Substitutions in a minibinder against ribosomal protein bL12

Target, large ribosomal subunit protein bL12: MGKLDKKQLIESLKEMTIVEIDEIIKAVEEAFGVTATPIVAAGAAGATQEAASEVSVKVTGYADNAKLAVLKLYREITGVGLMEAKTAVEKLPCVVKQDIKPEEAEELKKRFVEVGATVEVK

Starting design, an 87-residue minibinder: SMAEILEKEFKDTVIRGISLALDVLIEAEEKEKKGKHLSKRLRRRKKKAAELLPFLRDLIKIFLKADLKGQADIIEMAKDGIREFQN

In silico complex, binder last:
């Protein structure tokens, strides 16, 4: 068959388990050459500010069962899209905010630690 | 049961995401096979489709391990990702 029939594929997916659907997505990625992209690590940039003392907040780790909560919190704080947030929290260490007041940084650290993250403020 | 309801809703959401991503991937492939240039908009949407698919796979893996509350959160995340894709 030289032509993809999307309607037949979608109807078949409705009959599959979620595990089987995962395998189909993998096959689609391979068929269209859209495998996992080589992601260039977004470097944490050290920034110098005119303010007397400002710090950055980095997530350095989290337990596997905390990943979803860390993702939700990261997205809430940074305002980035969900897929961007996922990429960021998967490429540790992950800068959450930089060039902020130490008291604000401690509040952010507390929130991330409460959801199971390991956080560095410097 | 609630578990069955959430699984059905999540599956339907994932299938919708696949359908939308396929629309873009199929259009891009057809134009590329004819030797045509992809518009800037189509190239952007192709890139987004390539990001959406692995995102949905990751959510499936988390969904299978989650409790009911986590599963509800994952469904909302899937819907958000699809909404961003359609943006």
């Amino acid at each position: 068959m030289g032509k993809l029939d999307k309607k037949q594929l979608i109807e078949s997916l409705k009959e599959m388990t979620i595990v089987e659907i995962d395998e189909i997505i993998k096959a689609v990625e391979e068929a269209f050459g859209v495998t996992a992209t080589p992601i260039v690590a977004a470097g944490a940039a050290g920034a110098t500010q005119e303010a007397a003392s400002e710090v950055s907040v980095k997530v350095t780790g989290y337990a596997d069962n905390a990943k979803l909560a860390v993702l939700k919190l990261y997205r809430e704080i940074t305002g980035v899209g969900l897929m961007e947030a996922k990429t960021a929290v998967e490429k540790l260490p992950c800068v959450v905010k930089q060039d902020i007041k130490p008291e604000e940084a401690e509040e952010l650290k507390k929130r991330f630690v409460e959801v199971g993250a390991t956080v560095e403020v410097k | 049961s609630m578990a069955e309801i959430l699984e059905k809703e999540f599956k339907d959401t994932v299938i919708r995401g696949i359908s939308l991503a396929l629309d873009v991937l199929i259009e891009a492939e057809e134009k590329e096979k004819k030797g045509k240039h992809l518009s800037k908009r189509l190239r952007r949407r192709k890139k987004k489709a390539a990001e959406l698919l692995p995102f949905l796979r990751d959510l499936i893996k988390i969904f299978l391990k989650a409790d009911l509350k986590g599963q509800a959160d994952i469904i909302e995340m899937a819907k958000d990702g699809i909404r961003e894709f359609q943006n």

The site spans two regions of the target. In the first, binder helices 1 and 2 cover a hydrophobic surface that includes target I10, L13, I18, I21, I25 and F32, bordered by the charged K6, D22 and E29. In the second, binder helices 2 and 3 meet target L68, L71, L82 and M83, along with the basic K72, R75 and K86.

All structures and binding effects described here are computed, not measured. Each candidate is made from the best design so far, called the reference, and compared with it. Substitutions are always in the binder.

(1) The predicted binding outcome for E51->M in helix 2, relative to the starting design, is a wash. Glutamate only grazes target M83, whereas methionine packs against it. Pairing these nonpolar side chains brings no evident benefit by itself, and the reference stands.

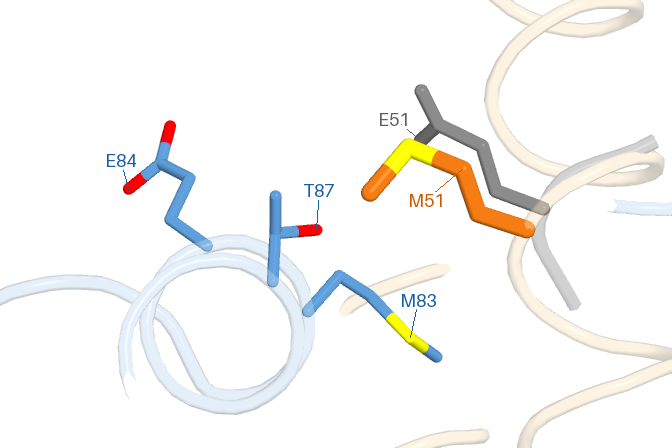
E51->M beside target M83, E84 and T87, with the old side chain in gray, the new one in orange and target residues in blue. Throughout, dashed lines are the polar contacts of just the one model drawn; the discussion ignores those that don't recur across predictions.

(2) Given R57->N in helix 2, the candidate is expected to fall short of the reference in binding. Arginine forms salt bridges with target D22 and E29 and lies against I25 and K26. The candidate cannot be placed reliably on the target, but a short, neutral asparagine probably cannot replace those interactions. R57 stays.

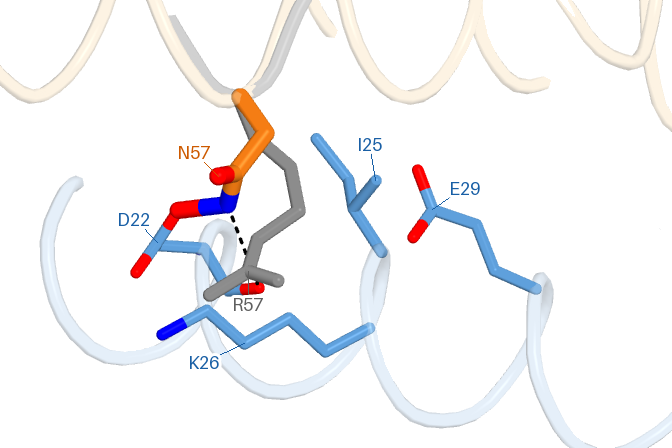
R57->N with target D22, I25, K26 and E29.

(3) Together, L53->E and P54->A in helix 2 and D80->M in helix 3 weaken predicted affinity. In the reference, L53 rests on target I25 and E29, P54 brushes target E29, and D80 pairs with target R75. The new binding geometry is uncertain. Placing an acid beside target E29 and removing the partner of R75 are both plausible costs, and the set is dropped.

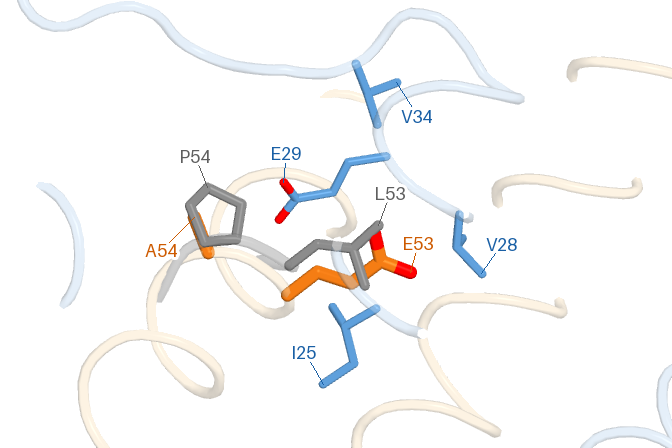
L53->E and P54->A with target I25, V28, E29 and V34.

(4) With P54->S in helix 2, modelled binding surpasses that of the reference. Proline makes marginal contact with target E29, and serine is similarly peripheral to target E29, A36 and K86, so the contacts explain little. Replacing proline may help by restoring backbone hydrogen bonding within the helix. This candidate becomes the reference.

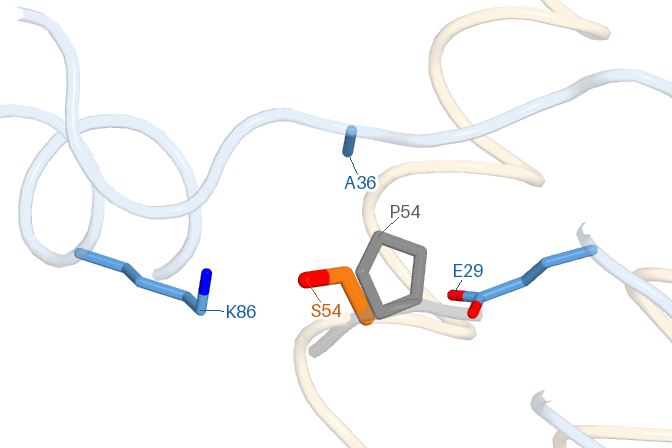
P54->S with target E29, A36 and K86.

(5) For I18->F in helix 1 with E51->M and I62->Q in helix 2, the computed binding outcome is a gain. F18 keeps the contacts with target L13 and I25 and also reaches L9, I10 and V28, while binder L22 loses target V28. M51 settles against target M83, and Q62 meets target L68 where isoleucine had no lasting partner. Binder S54 also gains a hydrogen bond to target K86. The credit cannot be divided here, and all three substitutions are carried forward.

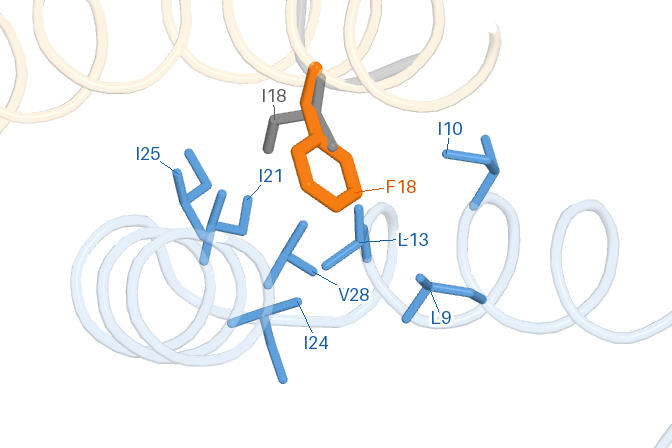
I18->F among target L9, I10, L13, I25 and V28.

(6) Given I15->Y in helix 1 and L53->R in helix 2, binding is expected to fall far short of the reference. I15 sits among target L13, K14 and I21, and L53 lies on target I25 and E29. No dependable arrangement of the new complex emerges. A bulky ring and a charged group may fit poorly where aliphatic side chains cover this largely nonpolar surface. Neither is kept.

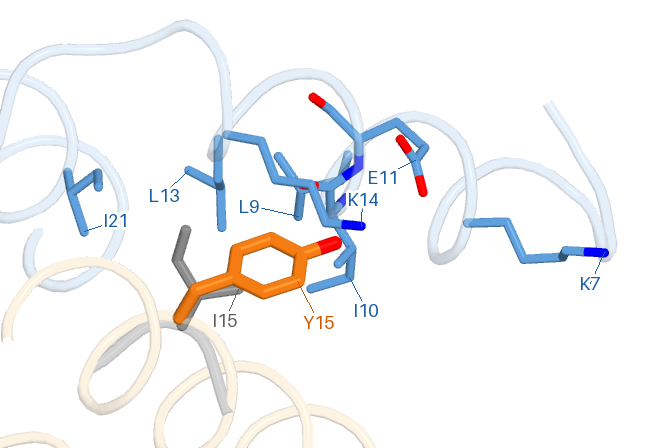
I15->Y, with the candidate overlaid on the earlier design's pose, near target I10, L13, K14 and I21.

(7) The reversion F18->I in helix 1 leaves predicted affinity about as it is. Isoleucine retains target L13 and I25 but gives up L9, I10 and V28, and binder L22 recovers target V28, perhaps compensating. The ring thus appears unnecessary for the gain in candidate 5. Since E51->M alone is also neutral, Q62 is a plausible contributor, though it is not tested separately. The reference keeps F18.

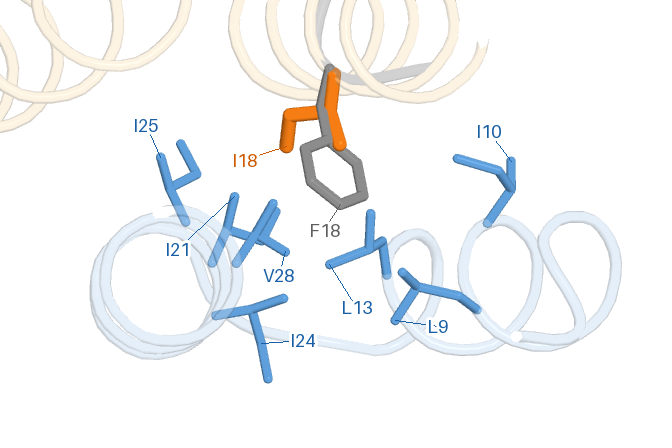
F18->I among target L9, I10, L13, I25 and V28.

(8) With R44->K and F55->I in helix 2 and I74->A in helix 3, modelled binding exceeds that of the reference. Position 44 has no persistent target contact in either form, I55 meets target L82, M83 and K86 as phenylalanine did, and A74 largely withdraws from target L68. Binder K48 and M51 pick up target M83 and K86, respectively, while binder E84 loses its salt bridge to target R75. Smaller side chains may let the helices settle better, but the contacts give no clear cause. All three enter the reference.

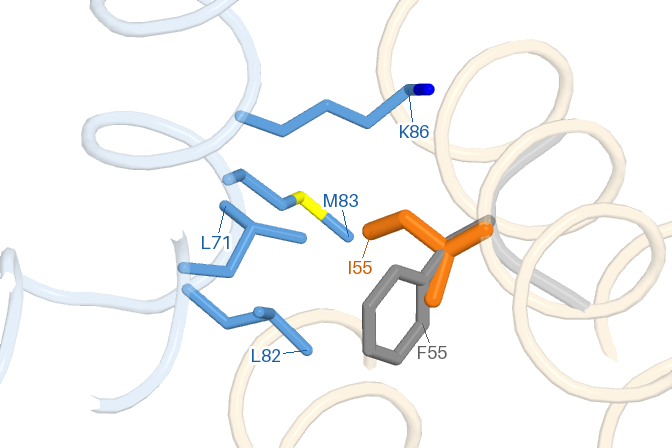
F55->I with target L71, L82, M83 and K86.

(9) The predicted binding outcome for S19->D in helix 1 with M51->E and S54->A in helix 2 is a loss. D19 replaces hydrogen bonding to target K6 with a salt bridge. Meanwhile, target K86 loses its packing with binder M51, its hydrogen bond from S54 and its salt bridge with D58. Disruption around this lysine is a reasonable explanation, though no substitution is isolated. The reference is unchanged.

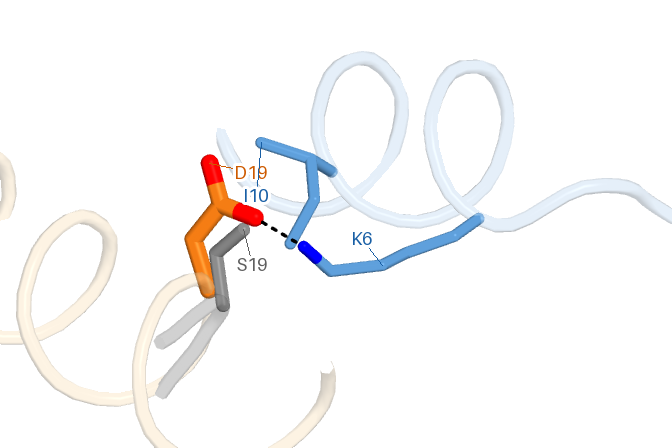
S19->D with target K6 and I10.

(10) Given I55->M and D58->L in helix 2, the candidate is expected to roughly equal the reference in binding. M55 keeps target L82, M83 and K86 as neighbors. L58 lies along target K67 and K86, giving up the salt bridges to them but also removing a negative charge near target E90. These effects may offset each other, and neither substitution is adopted.

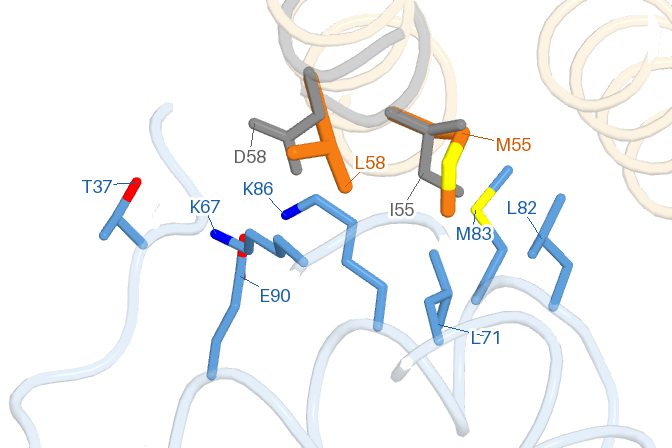
D58->L and I55->M with target K67, L82, M83, K86 and E90.

(11) Combining K11->I in helix 1 with D58->K and I60->M in helix 2 lowers predicted affinity. I11 still touches target I18 and I21, but its side chain cannot hydrogen-bond to the backbone of target K14 and M16 as lysine does. K58 loses hold of target K67 and K86, plausibly through charge repulsion. M60 adds contact with target I21. The binder also shifts on the target, which further obscures the cause, and the set is discarded.

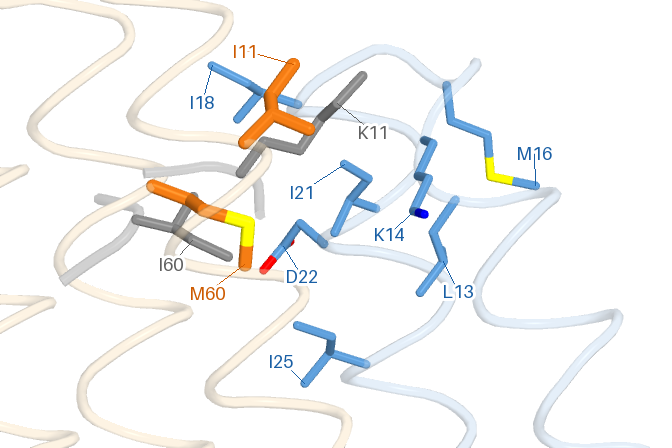
K11->I and I60->M with target K14, M16, I18, I21 and D22.

(12) With K11->F and I26->Y in helix 1, modelled binding trails that of the reference. F11 rests against target K14, M16 and I21 without lysine's hydrogen bonds to the backbone. Y26 engages target K6 and F32, where isoleucine only skimmed F32, and binder S19 loses its backbone hydrogen bond to target K6. The added aromatic packing apparently does not repay the lost polar contacts. Neither substitution is kept.

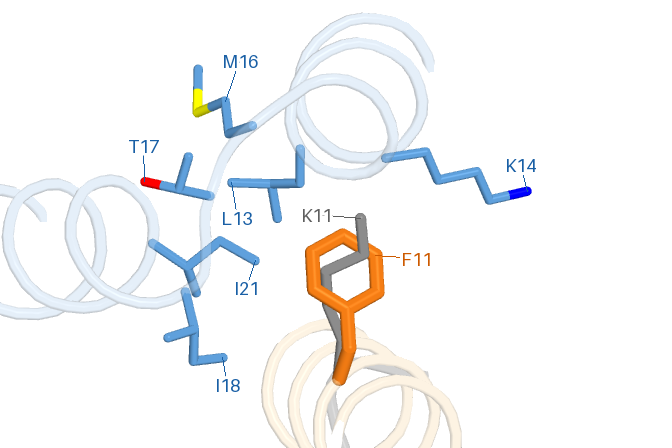
K11->F with target K14, M16, I18 and I21.

(13) For K47->A in helix 2 and G70->V in helix 3, the computed binding outcome is a gain. Neither residue at position 47 holds a stable target contact in this comparison, and V70, like glycine, scarcely reaches target L68. The contacts do not account for the result, although replacing a flexible glycine or adding a helix-favoring alanine might steady the binder. Both are carried forward.

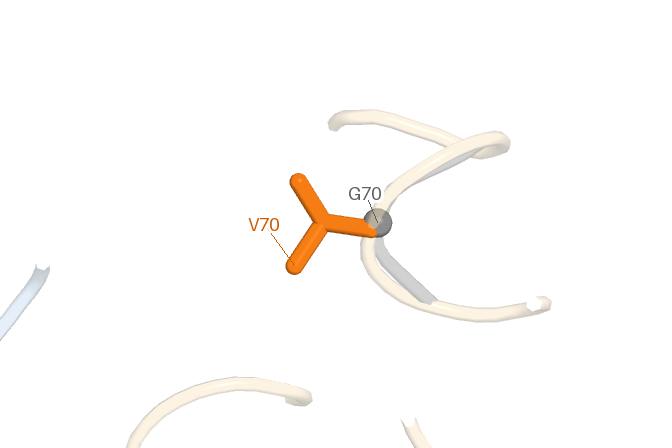
G70->V, with no target residue close enough to be drawn.

(14) Given R57->K and D58->E in helix 2 and M77->E in helix 3, binding is expected to fall far below that of the reference. K57 keeps the salt bridge to target E29 but not to D22. E58 bridges to target K67 but not K86, and lies near the acidic D64 as well as E90. E77 gains a salt bridge to target R75 but loses methionine's packing on target L71 and L82. A charge in that hydrophobic patch is probably costly, though any of the three could contribute. All are rejected.

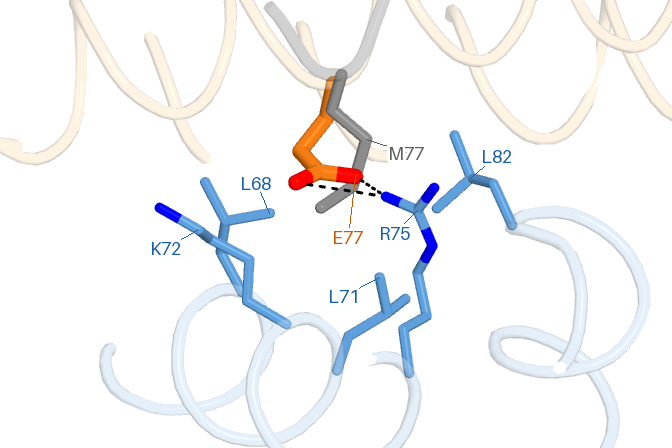
M77->E with target L68, L71, K72, R75 and L82.

(15) Together, S19->D in helix 1, I55->L in helix 2 and E76->D in helix 3 leave predicted affinity essentially unchanged. D19 again pairs with target K6, L55 preserves the contacts with target L82, M83 and K86, and position 76 stays off the interface. The retention of the same partners is consistent with a neutral result, and the reference stands.

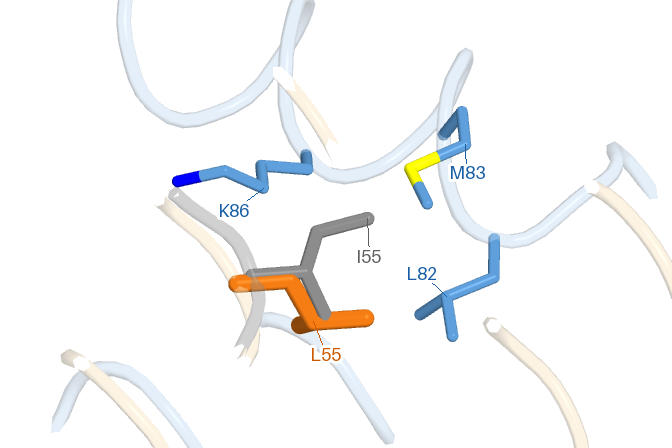
I55->L with target L82, M83 and K86.

(16) With S19->D and A28->V in helix 1, modelled binding surpasses that of the reference. D19 trades hydrogen bonding for a salt bridge with target K6 and stays against I10, while binder position 28 has no regular target contact before or after. Binder L22 now also meets target K6, and Q62 gains a hydrogen bond to the backbone of target L68. Because S19->D also appears in a loss and a wash, the salt bridge alone is not an established cause. Both substitutions are adopted.

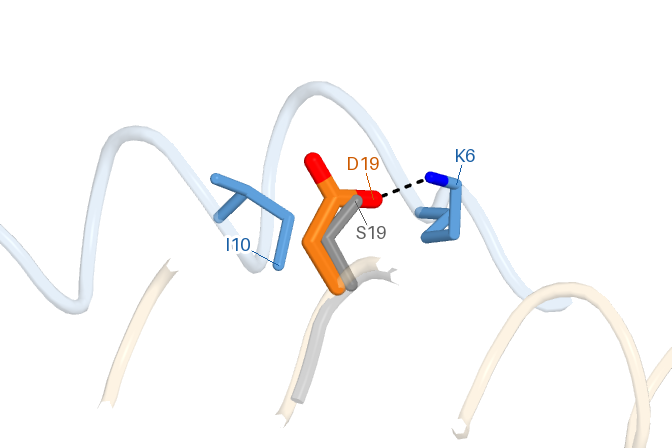
S19->D beside target K6 and I10.

(17) The predicted binding outcome for A50->L in helix 2 with V70->W and E84->S in helix 3 is a large loss. L50 contacts target F32 in place of V34 and P38, and W70 reaches target A69. Binder E84 lies against target G81 and M83 and hydrogen-bonds to the backbone of L82 and M83, whereas serine hardly reaches L82. Binder L22, D23 and L25 also lose packing contacts. Added bulk may unsettle the interface while the shorter serine releases an anchor. The set is dropped.

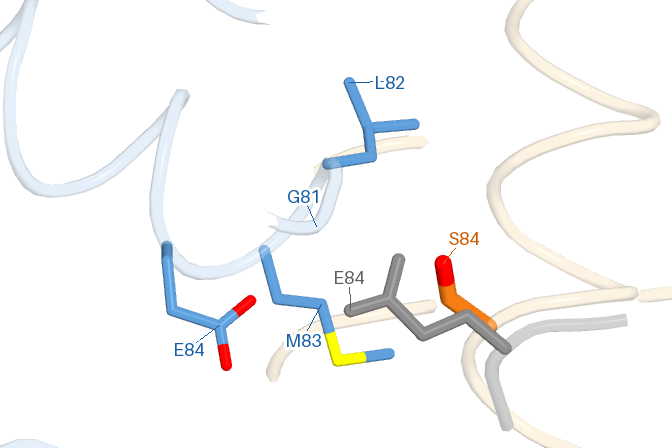
Binder E84->S with target G81, L82, M83 and E84.

The best design overall is candidate 16: SMAEILEKEFKDTVIRGFDLALDVLIEVEEKEKKGKHLSKRLRKRKAKAAMLLSILRDLIKQFLKADLKVQADAIEMAKDGIREFQN

It carries I18->F, S19->D, A28->V, R44->K, K47->A, E51->M, P54->S, F55->I, I62->Q, G70->V and I74->A. It is predicted to bind far better than the starting design, and its interface is modelled with confidence.

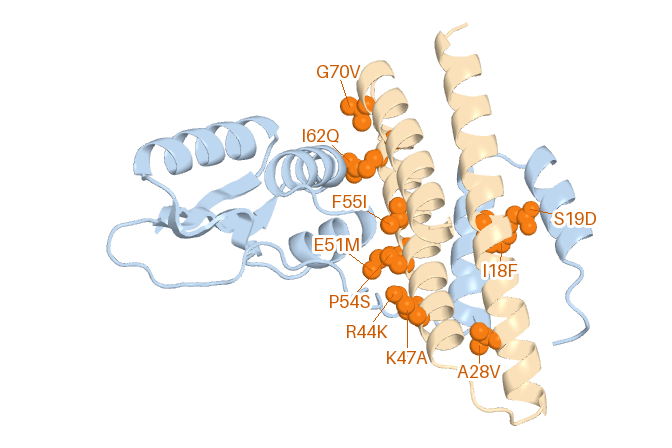
The whole final complex, with the target in pale blue, the binder in pale orange and side chains that differ from the start as orange spheres.

Against the target surface formed by L13, I21, I25 and F32, the predictions favor nonpolar side chains at binder positions 15, 18, 22, 25 and 53, with isoleucine and phenylalanine serving about equally at 18. Polar anchors surround this patch. Binder R57, which spans target D22 and E29, has the most direct support. Binder K11 hydrogen-bonds to the target backbone at K14 and M16, and binder D19 and D23 pair with target K6.

In the second region, the predictions favor binder M77 against target L68, L71 and L82, and isoleucine, leucine or methionine at binder position 55. Serine is preferred to proline at 54 and joins binder M51 and D58 around target K86, although leucine at 58 is tolerated alongside M55. Binder Q62 and E84 supply polar groups long enough to reach the target backbone.

The predictions disfavor asparagine at binder position 57. They also disfavor combinations that put charge at 53 or 77, lysine at 58, a hydrophobic residue at 11 or tyrosine at 15, or that enlarge 50 and 70 while shortening 84. Because those substitutions come in groups, the warning against any single one is an inference.